# Editing an antibody Fv against an Aquirufa DUF86 protein

The starting design was an antibody Fv, with heavy (HC) and light (LC) variable domains, set against a largely helical surface of a DUF86 domain-containing protein from Aquirufa. All structures and outcomes here were computed predictions, not laboratory measurements.

Target sequence: MKTSTPSSKERIEHILLAINKIQQYTADHTLQTFLNDPKTVEACLFNFTIIGEASLLIDKSLLEKIEYPWYKVKAFRNFILHEYHAIKMDVIWDTTVVVIPELKLVILALKSL

Starting design: VH: EVKLEESGGGLVQPGGSMKLSCAASGFSSGILRMDWVRQSPEKGLEWVAEIYLMTRSGAIHYAESVKGRFTVSRDDSKSSVYLQMNSLRAEDTGIYYCSGNLFSYWGQGTLVTVSA VL: QVVLTQSPGIMSASPGEKVTITCSASSSVESMYWFQQKPGTSPKLWIYSTSYLESGVPARFRGSGSGTSYSLTISRMEAEDAATYYCQQNYNYPRTFGGGTKLEIK

The predicted pose of the binder on its target:
């Protein structure tokens, strides 16, 4: 009997899709245009929560095959959901331009296993 | 409560070495980035180095004046960042701060004095 | 590297006066950060990304500017605003600070 719960492989694809959406939404932005586009900021924040949530639900044995600070990815999701009043948009931008490219490579490596 | 605490400062002779520590606590989001900033009466505030902590690569950048002499490192199990300072010069004298997440959080600083 | 030149170096203002501190960059940057520092304390982030007030900063503060020209404005000076203010750019390596503006209360 097939369950309704996504598999670890399906969750990896959900993370890749969320990463690709963040990159697509910000591709033509600068920091200043990003700060002045709250719809895009909120769309990015939502996709960051997807990345964190899906990473929580991937089999730990699979995640451990790639060295990466997964606990920080999960912590960022919790911050967005529980401490949204402290979110600073320049930190979100810097995460997008600095962290997301490396995470994408890590997720692609995880997918190839 | 978010807290950054520097330690390891003191008196050292020119050409000497010293290691500074920055211990972090209370960061619910994790720490995206940590910076070392120093301050002296002569030069004011001067950026020294940065390290991205939310990446595996741990991208590190240095001010030109310290490149080749200073090394940043991290210990995630202790929520700490370090600044190894070698070949110290009188010009390196100052208060050294660690600062977190695009300068949102600052420690109290630790004094480094480079004097014969 | 991007050199930040603050003006004035020192100024005084009476309570209720409007205060403007400027920061000029030697080349274009995308944004400016401002820090407040009082004697014997660490710098505090005051304004980030040109115009956004850090949490707890009074609404009488305003940041503005673009390109090479940035400013911090206090609409009505209060005694607690006496401090040294630094601008800082985080757009290019190396990160650089302005020389500071010491603001005194008359």
């Amino acid at each position: 009997m097939k369950t309704s719960t996504p598999s670890s492989k399906e969750r990896i694809e959900h993370i890749l899709l969320a990463i690709n959406k963040i990159q697509q939404y910000t591709a033509d932005h600068t920091l200043q245009t990003f700060l002045n586009d709250p719809k895009t900021v909120e769309a990015c924040l939502f996709n960051f929560t997807i990345i964190g949530e899906a990473s929580l639900l991937i089999d730990k044995s699979l995640l451990e095959k790639i060295e990466y600070p997964w606990y920080k990815v999960k912590a960022f999701r919790n911050f967005i959901l529980h401490e949204y009043h402290a979110i600073k948009m320049d930190v979100i931008w810097d995460t997008t331009v600095v962290v997301i490219p490396e995470l994408k490579l890590v997720i692609l490596a995880l997918k190839s296993l | 409560e978010v807290k950054l605490e520097e330690s390891g400062g003191g008196l050292v002779q020119p050409g000497g070495s010293m290691k500074l520590s920055c211990a972090a606590s209370g960061f619910s989001s994790g720490i995206l980035r940590m910076d070392w900033v120093r301050q002296s009466p002569e030069k004011g505030l001067e950026w020294v180095a940065e390290i991205y902590l939310m990446t595996r690569s741990g991208a590190i950048h240095y001010a030109e004046s310290v490149k080749g002499r200073f090394t940043v490192s991290r210990d995630d199990s202790k929520s700490s960042v370090y600044l190894q300072m070698n070949s110290l010069r009188a010009e390196d004298t100052g208060i050294y701060y660690c600062s977190g997440n695009l300068f949102s959080y600052w420690g109290q600083g630790t004094l480094v004095t480079v004097s014969a | 590297q991007v050199v930040l030149t603050q003006s004035p170096g020192i100024m005084s203002a009476s309570p209720g006066e409007k205060v403007t501190i400027t920061c000029s960059a030697s080349s274009s940057v995308e944004s400016m950060y401002w820090f407040q520092q009082k004697p014997g304390t660490s710098p505090k982030l005051w304004i980030y990304s040109t115009s956004y007030l850090e949490s707890g900063v009074p609404a009488r503060f305003r940041g503005s500017g673009s390109g090479t020209s940035y400013s911090l404005t206090i609409s009505r000076m209060e005694a607690e605003d006496a401090a040294t203010y630094y601008c800082q750019q985080n757009y290019n390596y190396p990160r650089t600070f302005g020389g500071g503006t010491k603001l005194e209360i008359k």

Numbering is sequential along each chain rather than by an antibody scheme. Binder residues are marked HC or LC, and unmarked residues belong to the target.

In the starting model, CDR-H2 placed HC Met54 against Lys72 and Phe76, HC Tyr52 against Asp94 and Val98, and HC Arg56 beside Glu67, Tyr68 and Glu102. CDR-H1 reached Phe79 and Glu83, while HC Leu102 of CDR-H3 rested on Asp90, Val91 and Asp94. The light chain met Leu35, Lys88 and Asp90. Each step edited the current lead, the best design up to that point.

## Step 1: HC Y52I

The model predicted essentially unaltered binding for HC Y52I. Isoleucine kept this CDR-H2 position against Val98 but gave up tyrosine's hydrogen bond and packing with Asp94. Meanwhile, CDR-H1 traded contacts with Phe79, Glu83 and Asp94 for backbone hydrogen bonds to Lys72. The tyrosine's bond may have been dispensable, or the new bonds may have compensated. The starting design remained the lead.

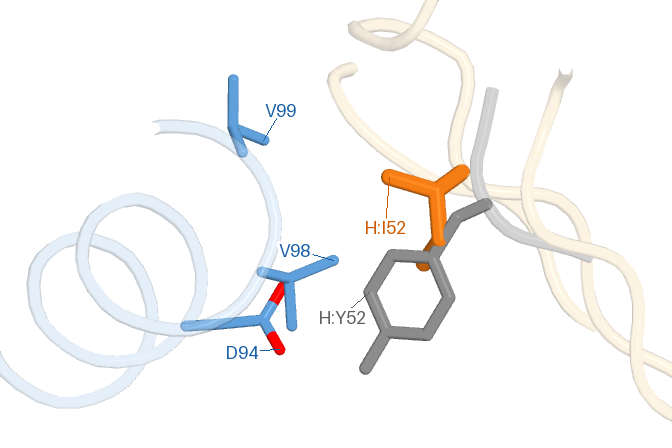
HC Y52I, with the old side chain in gray, the new one in orange, and target Asp94, Val98 and Val99 in blue. Throughout, dashed lines are the polar contacts of just the one model drawn; the text counts only contacts that most of the models share.

## Step 2: HC L102A and LC Y52W

Binding was modelled for HC L102A with LC Y52W, which hurt it badly. HC Leu102 had covered Asp90, Val91 and Asp94, while LC Tyr52 in CDR-L2 had lain against Leu35 and hydrogen-bonded to its backbone. The variant could not be placed reliably and was dropped. Alanine may have left a gap, or tryptophan may have been too bulky.

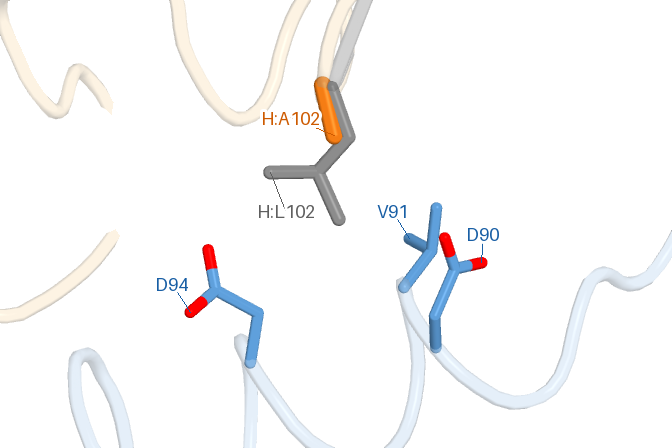
HC L102A, laid onto the earlier design's pose, beside target Asp90, Val91 and Asp94.

## Step 3: HC R56K and HC L102A

Judged against the current lead, HC R56K with HC L102A conferred greatly diminished predicted binding. HC Arg56 had touched Tyr68 and hydrogen-bonded with Glu102 and the Glu67 backbone. Lysine preserves its charge but not its flat, hydrogen-bonding guanidinium group. No dependable pose emerged, and the pair was discarded. Sharing HC L102A with the previous step made lost leucine packing a suspect, without proving it responsible.

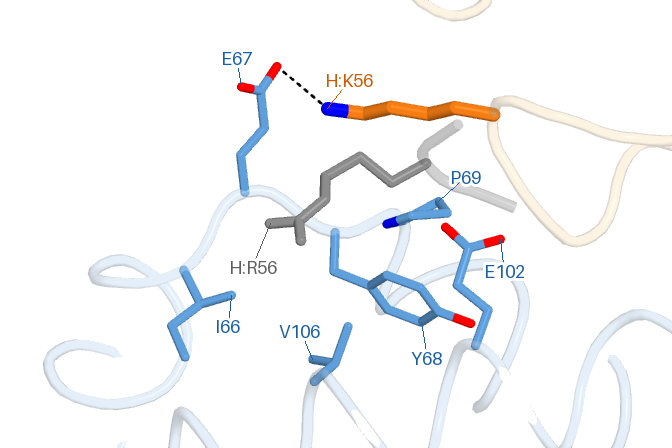
HC R56K near target Glu67, Tyr68 and Glu102.

## Step 4: HC S29W and HC L32S

In the variant with HC S29W and HC L32S, the binder's predicted hold was far weaker. These CDR-H1 positions had touched Phe79 and Asp94, respectively. Adding a large ring at one while removing hydrophobic bulk at the other may have disturbed the loop, but the pose was too uncertain to tell. Neither edit was kept.

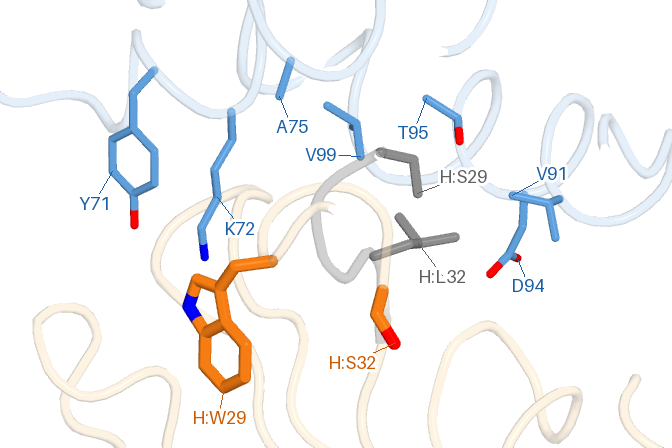
HC S29W and HC L32S, overlaid on the earlier pose, near target Tyr71, Lys72, Ala75 and Asp94.

## Step 5: HC Y52F and LC Y52E

The combined HC Y52F and LC Y52E change severely hurt predicted binding. The first edit removed the hydroxyl that bonded to Asp94, and the second replaced a ring lying on Leu35 with an acid. No convincing complex formed, and the lead stood. Since isoleucine had done without that hydroxyl, a charge beside hydrophobic Leu35 seemed the likelier problem, though it was not tested alone.

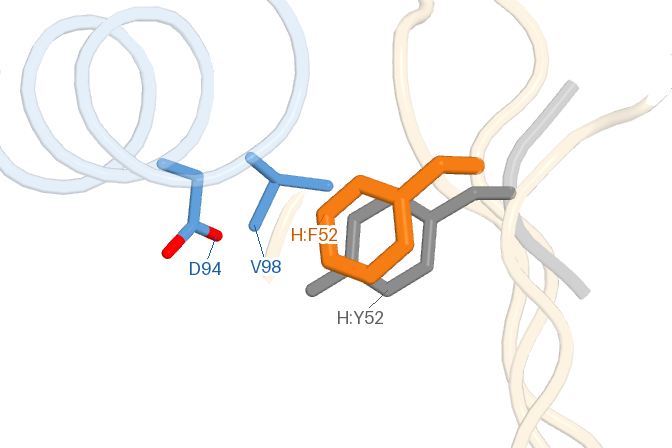
HC Y52F beside target Asp94 and Val98.

## Step 6: LC E54R

The model predicted sharply impaired binding for LC E54R. LC Glu54 in CDR-L2 had formed a salt bridge with Lys88, and the arginine variant had no trustworthy placement. Reversing the charge probably turned an attraction into a repulsion, so the glutamate stayed.

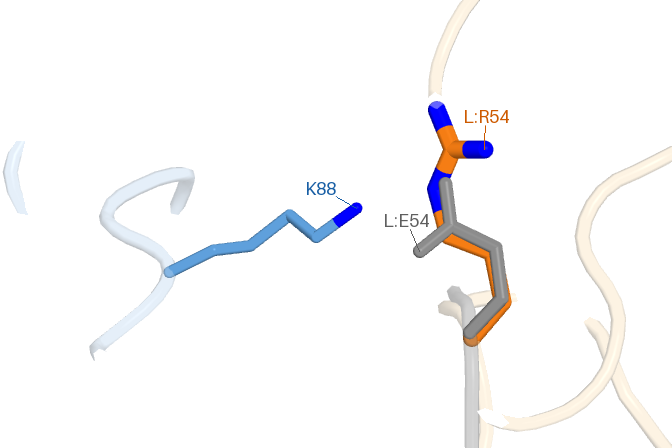
LC E54R, laid onto the earlier pose, beside target Lys88.

## Step 7: HC M54F

Binding was computed for HC M54F, which helped it. Methionine had touched Lys72 and Phe76. Phenylalanine kept those neighbors, reached Tyr68, Val73, Thr95 and Val99, and made a backbone hydrogen bond to Tyr68. Its broad, rigid ring probably filled this mostly hydrophobic pocket between helices more fully than the flexible methionine.

CDR-H1 also shifted. HC Ser29 and HC Ile31 made backbone hydrogen bonds to Lys72, HC Phe27 replaced HC Ser28 as the contact with Glu83, and the loop's packing on Phe79 and Asp94 lapsed. This variant became the current lead.

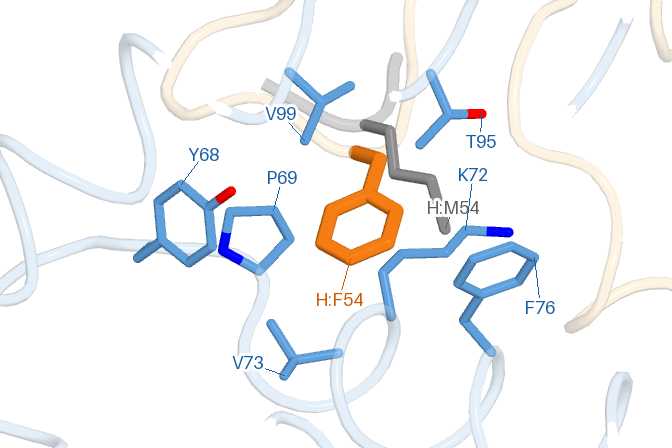
HC M54F among target Tyr68, Lys72, Val73, Phe76, Thr95 and Val99.

## Step 8: HC Y52M and HC Y105L

Against the current lead, HC Y52M with HC Y105L gave much poorer predicted binding. HC Tyr52 had engaged Asp94 and Val98, whereas HC Tyr105 in CDR-H3 had only grazed Ala86. A residue with so little contact can still support its loop, but without a reliable pose the two effects could not be separated. Both edits were dropped.

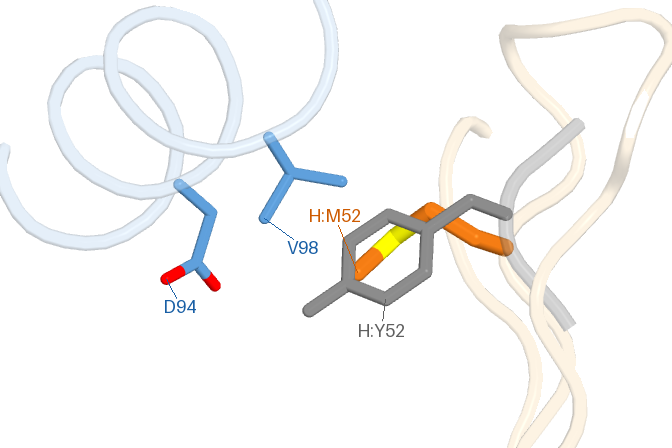
HC Y52M next to target Asp94 and Val98.

## Step 9: LC Y48F

In the LC Y48F variant, the modelled hold on the target was far weaker. This framework position still lay against Lys88 and Asp90 after losing its hydroxyl. LC Tyr33 stopped packing against Asp90, and HC Tyr52 picked up Val99. Such small shifts did not explain so large a loss. The tyrosine was retained.

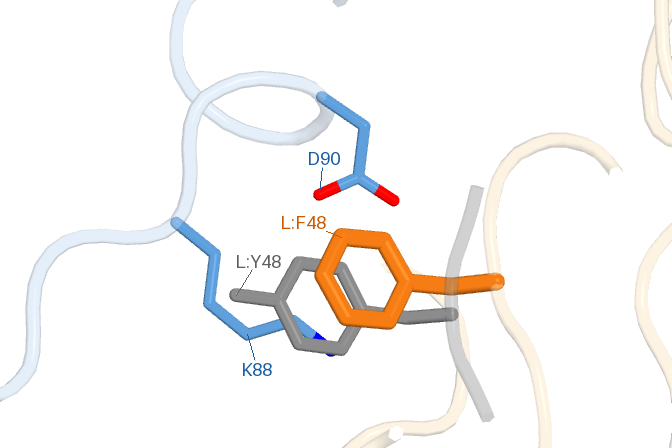
LC Y48F beside target Lys88 and Asp90.

## Step 10: HC S28T and HC L102S

The HC S28T and HC L102S change was predicted to hurt binding greatly. HC Ser28 had merely brushed Lys72, while HC Leu102 had covered Asp90, Val91 and Asp94. The model found no credible arrangement, and the pair was set aside. Replacing leucine's packing surface with a small polar serine was the more plausible cause, in line with the alanine variants.

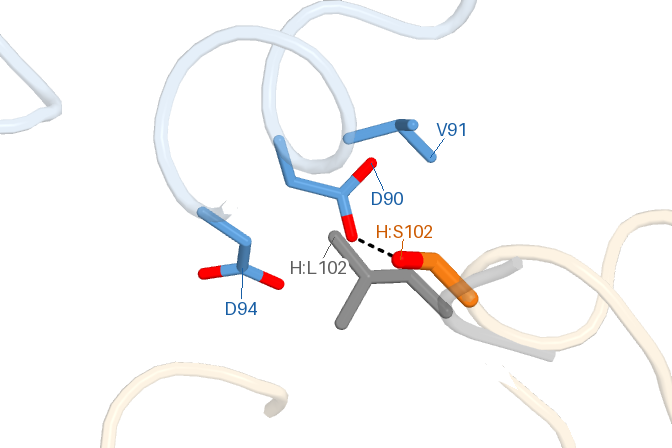
HC L102S near target Asp90, Val91 and Asp94.

## Step 11: HC L102I and LC S49N

Model output for HC L102I with LC S49N indicated heavily impaired binding. Isoleucine kept Asp90 and Val91 but lost Asp94. In CDR-L2, LC Ser49 had hydrogen-bonded to Asp90 in the current lead, whereas asparagine only rested against Asp90 and Leu35. LC Tyr52 also lost its bond to the Leu35 backbone. These losses apparently outweighed a new backbone bond from HC Ser28 to Lys72, and neither edit went forward.

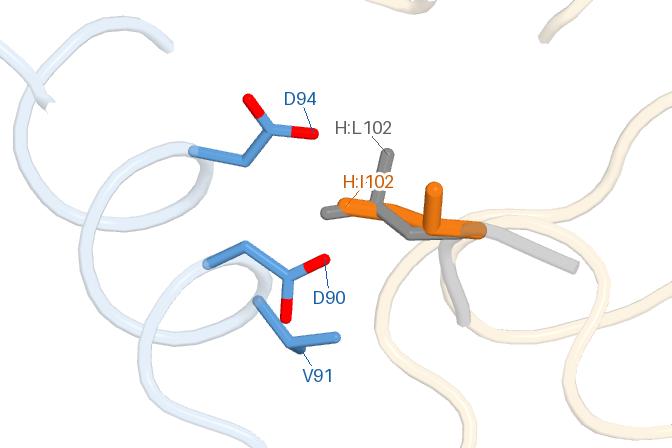
HC L102I with target Asp90, Val91 and Asp94.

## Step 12: HC F54L and HC R56P

Binding was evaluated for HC F54L with HC R56P, which hurt it severely in the prediction. Leucine removed the ring from the pocket around Val73 and Phe76. Proline restricts the backbone and lacks an amide hydrogen, so it may have broken the backbone bond from HC Arg56 to Glu102. No clear pose was available to check either idea, and the lead was unchanged.

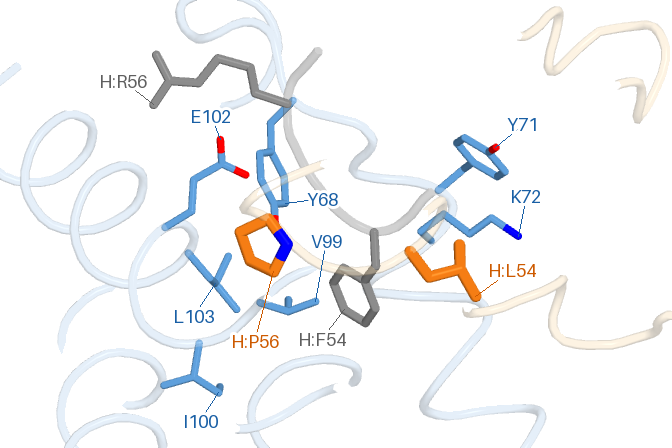
HC F54L and HC R56P, overlaid on the earlier pose, near target Tyr68, Lys72, Val99 and Glu102.

## Step 13: HC L53F and HC R56Y

Compared with the current lead, HC L53F with HC R56Y conferred greatly reduced predicted binding. HC Leu53 had only skimmed Pro69 and Lys72, and HC Arg56 had bonded through its backbone to Glu102. Extra rings may have crowded CDR-H2, although the uncertain placement left that unresolved. The pair was discarded.

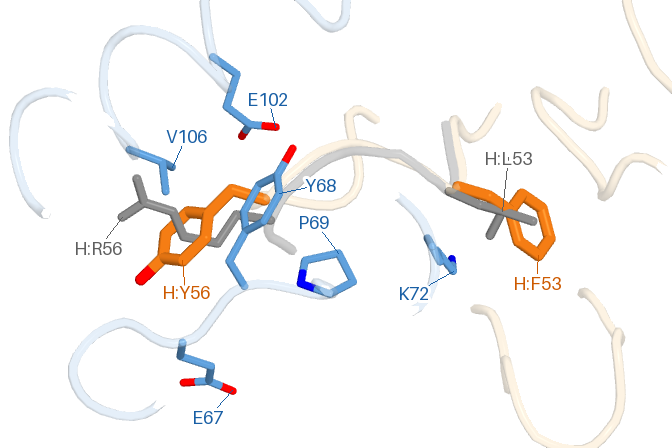
HC L53F and HC R56Y near target Glu67, Tyr68, Pro69, Lys72 and Glu102.

## Step 14: HC G30E and HC M34L

With HC G30E and HC M34L, the binder's predicted hold was stronger. HC Gly30 had scarcely reached Phe79, but glutamate settled against it, presumably using its methylene groups. HC position 34 had no steady target contact before or after, so any effect there was probably indirect.

HC Ser29 gained packing on Tyr71, while HC Phe27, HC Leu32 and HC Asn101 lost theirs on Glu83, Thr95 and Val91, respectively. Neither CDR-H1 edit could be credited alone, and both entered the current lead.

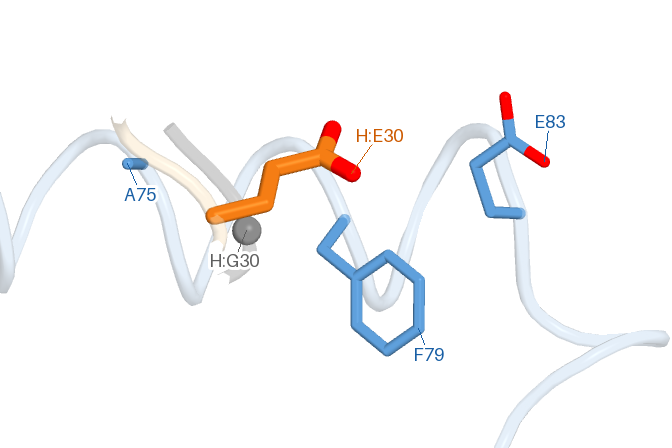
HC G30E beside target Ala75, Phe79 and Glu83.

## Step 15: HC L32F and LC Y52N

The HC L32F and LC Y52N change helped predicted binding. Where HC Leu32 had met only Phe76, phenylalanine spread across Lys72, Ala75, Phe76 and Phe79. HC Phe27 and HC Glu30 came to rest against His82, the glutamate adding a hydrogen bond.

LC Tyr52 had by then been only loosely near Leu35, Asn36 and Met89. Its replacement made no lasting contact, and LC Ser49 lost its bond to Asp90. Broader aromatic packing by CDR-H1 was a plausible source of the gain, though not an isolated one. Both edits were carried forward.

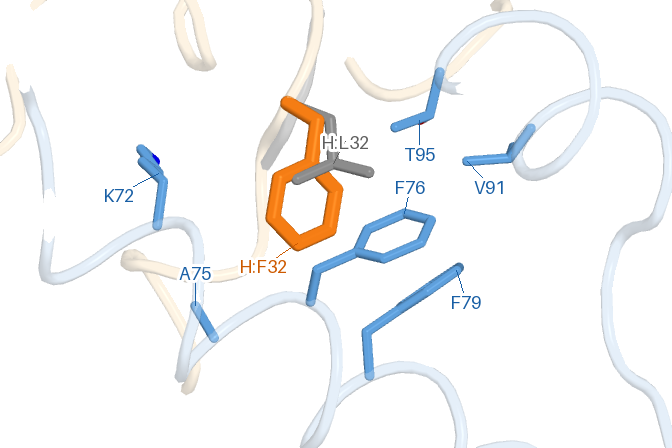
HC L32F among target Lys72, Ala75, Phe76 and Phe79.

## Step 16: HC L102K

The model predicted impaired binding for HC L102K. Lysine still lay along Asp90 and Asp94 and even formed a salt bridge with Asp94, but it lost leucine's contact with Val91. The ion pair probably could not repay the lost hydrophobic packing and the cost of partly burying a charge. Leucine stayed.

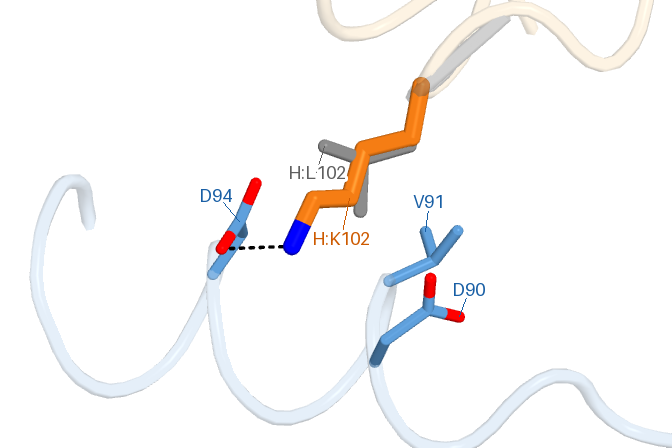
HC L102K beside target Asp90, Val91 and Asp94.

## Step 17: HC Y52D and LC Y48K

Binding was modelled for HC Y52D with LC Y48K, which hurt it greatly. HC Tyr52 had engaged Asp94 and Val98, and LC Tyr48 had lain on Lys88 and Asp90. The variant lacked a reliable pose and was dropped. Besides removing both rings, the edits would have put an acid near Asp94 and a base near Lys88, so repulsion may have contributed.

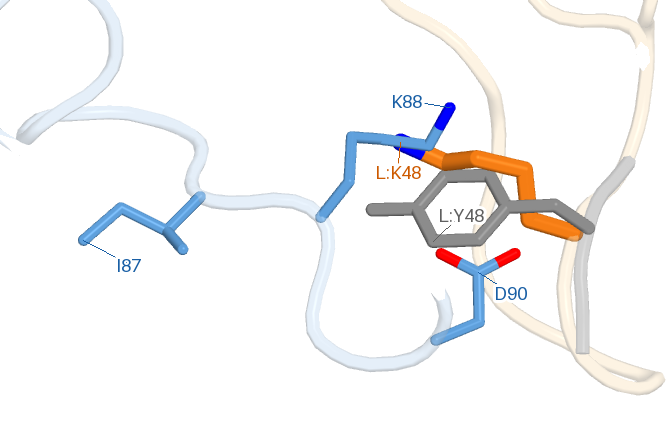
LC Y48K, laid onto the earlier pose, near target Ile87, Lys88 and Asp90.

## The resulting design

The best design came from step 15 and carried HC G30E, HC L32F, HC M34L, HC M54F and LC Y52N. Its predicted binding was far better than the starting design's, and its interface was modelled with confidence.

Final design: VH: EVKLEESGGGLVQPGGSMKLSCAASGFSSEIFRLDWVRQSPEKGLEWVAEIYLFTRSGAIHYAESVKGRFTVSRDDSKSSVYLQMNSLRAEDTGIYYCSGNLFSYWGQGTLVTVSA VL: QVVLTQSPGIMSASPGEKVTITCSASSSVESMYWFQQKPGTSPKLWIYSTSNLESGVPARFRGSGSGTSYSLTISRMEAEDAATYYCQQNYNYPRTFGGGTKLEIK

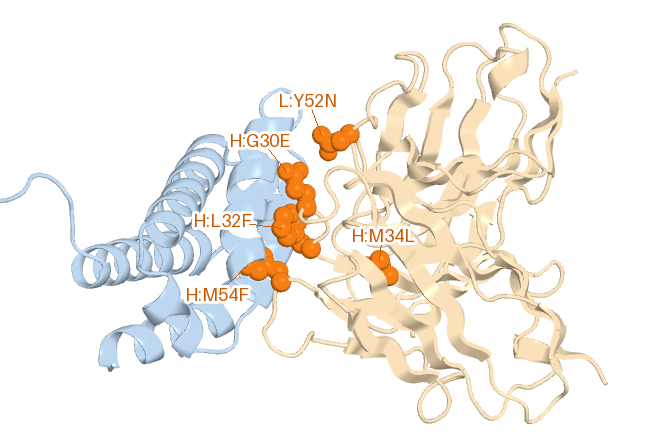
The whole final complex, with the target in pale blue, the binder in pale orange, and side chains that differ from the start as orange spheres.

## What this target wants from a binder

The predictions favored aromatic side chains on the target's hydrophobic helical surface. The clearest case was HC Phe54, in the pocket lined by Tyr68, Val73, Phe76 and Val99. HC Phe32 over Phe76 and Phe79, and HC Glu30 against Phe79 and His82, also belonged to favored designs, although each arrived with another edit.

Around the charged patch of Lys88, Asp90 and Asp94, the predictions favored an acid at LC 54, tyrosine with its hydroxyl at LC 48, and leucine at HC 102 to cover Val91. The final model added polar support from HC Arg33 and HC Tyr52 to Asp94, LC Tyr33 to Asp90, and HC Ser104 to Lys88, while HC Arg56 held the edge at Glu67 and Glu102. HC 52 also tolerated isoleucine, which preserved packing on Val98.

The predictions disfavored a positive charge facing Lys88 and a lysine in place of HC Leu102, even with a new salt bridge. Every variant that shrank HC Leu102 or replaced HC Arg56 also fared far worse, though that evidence came only from paired edits.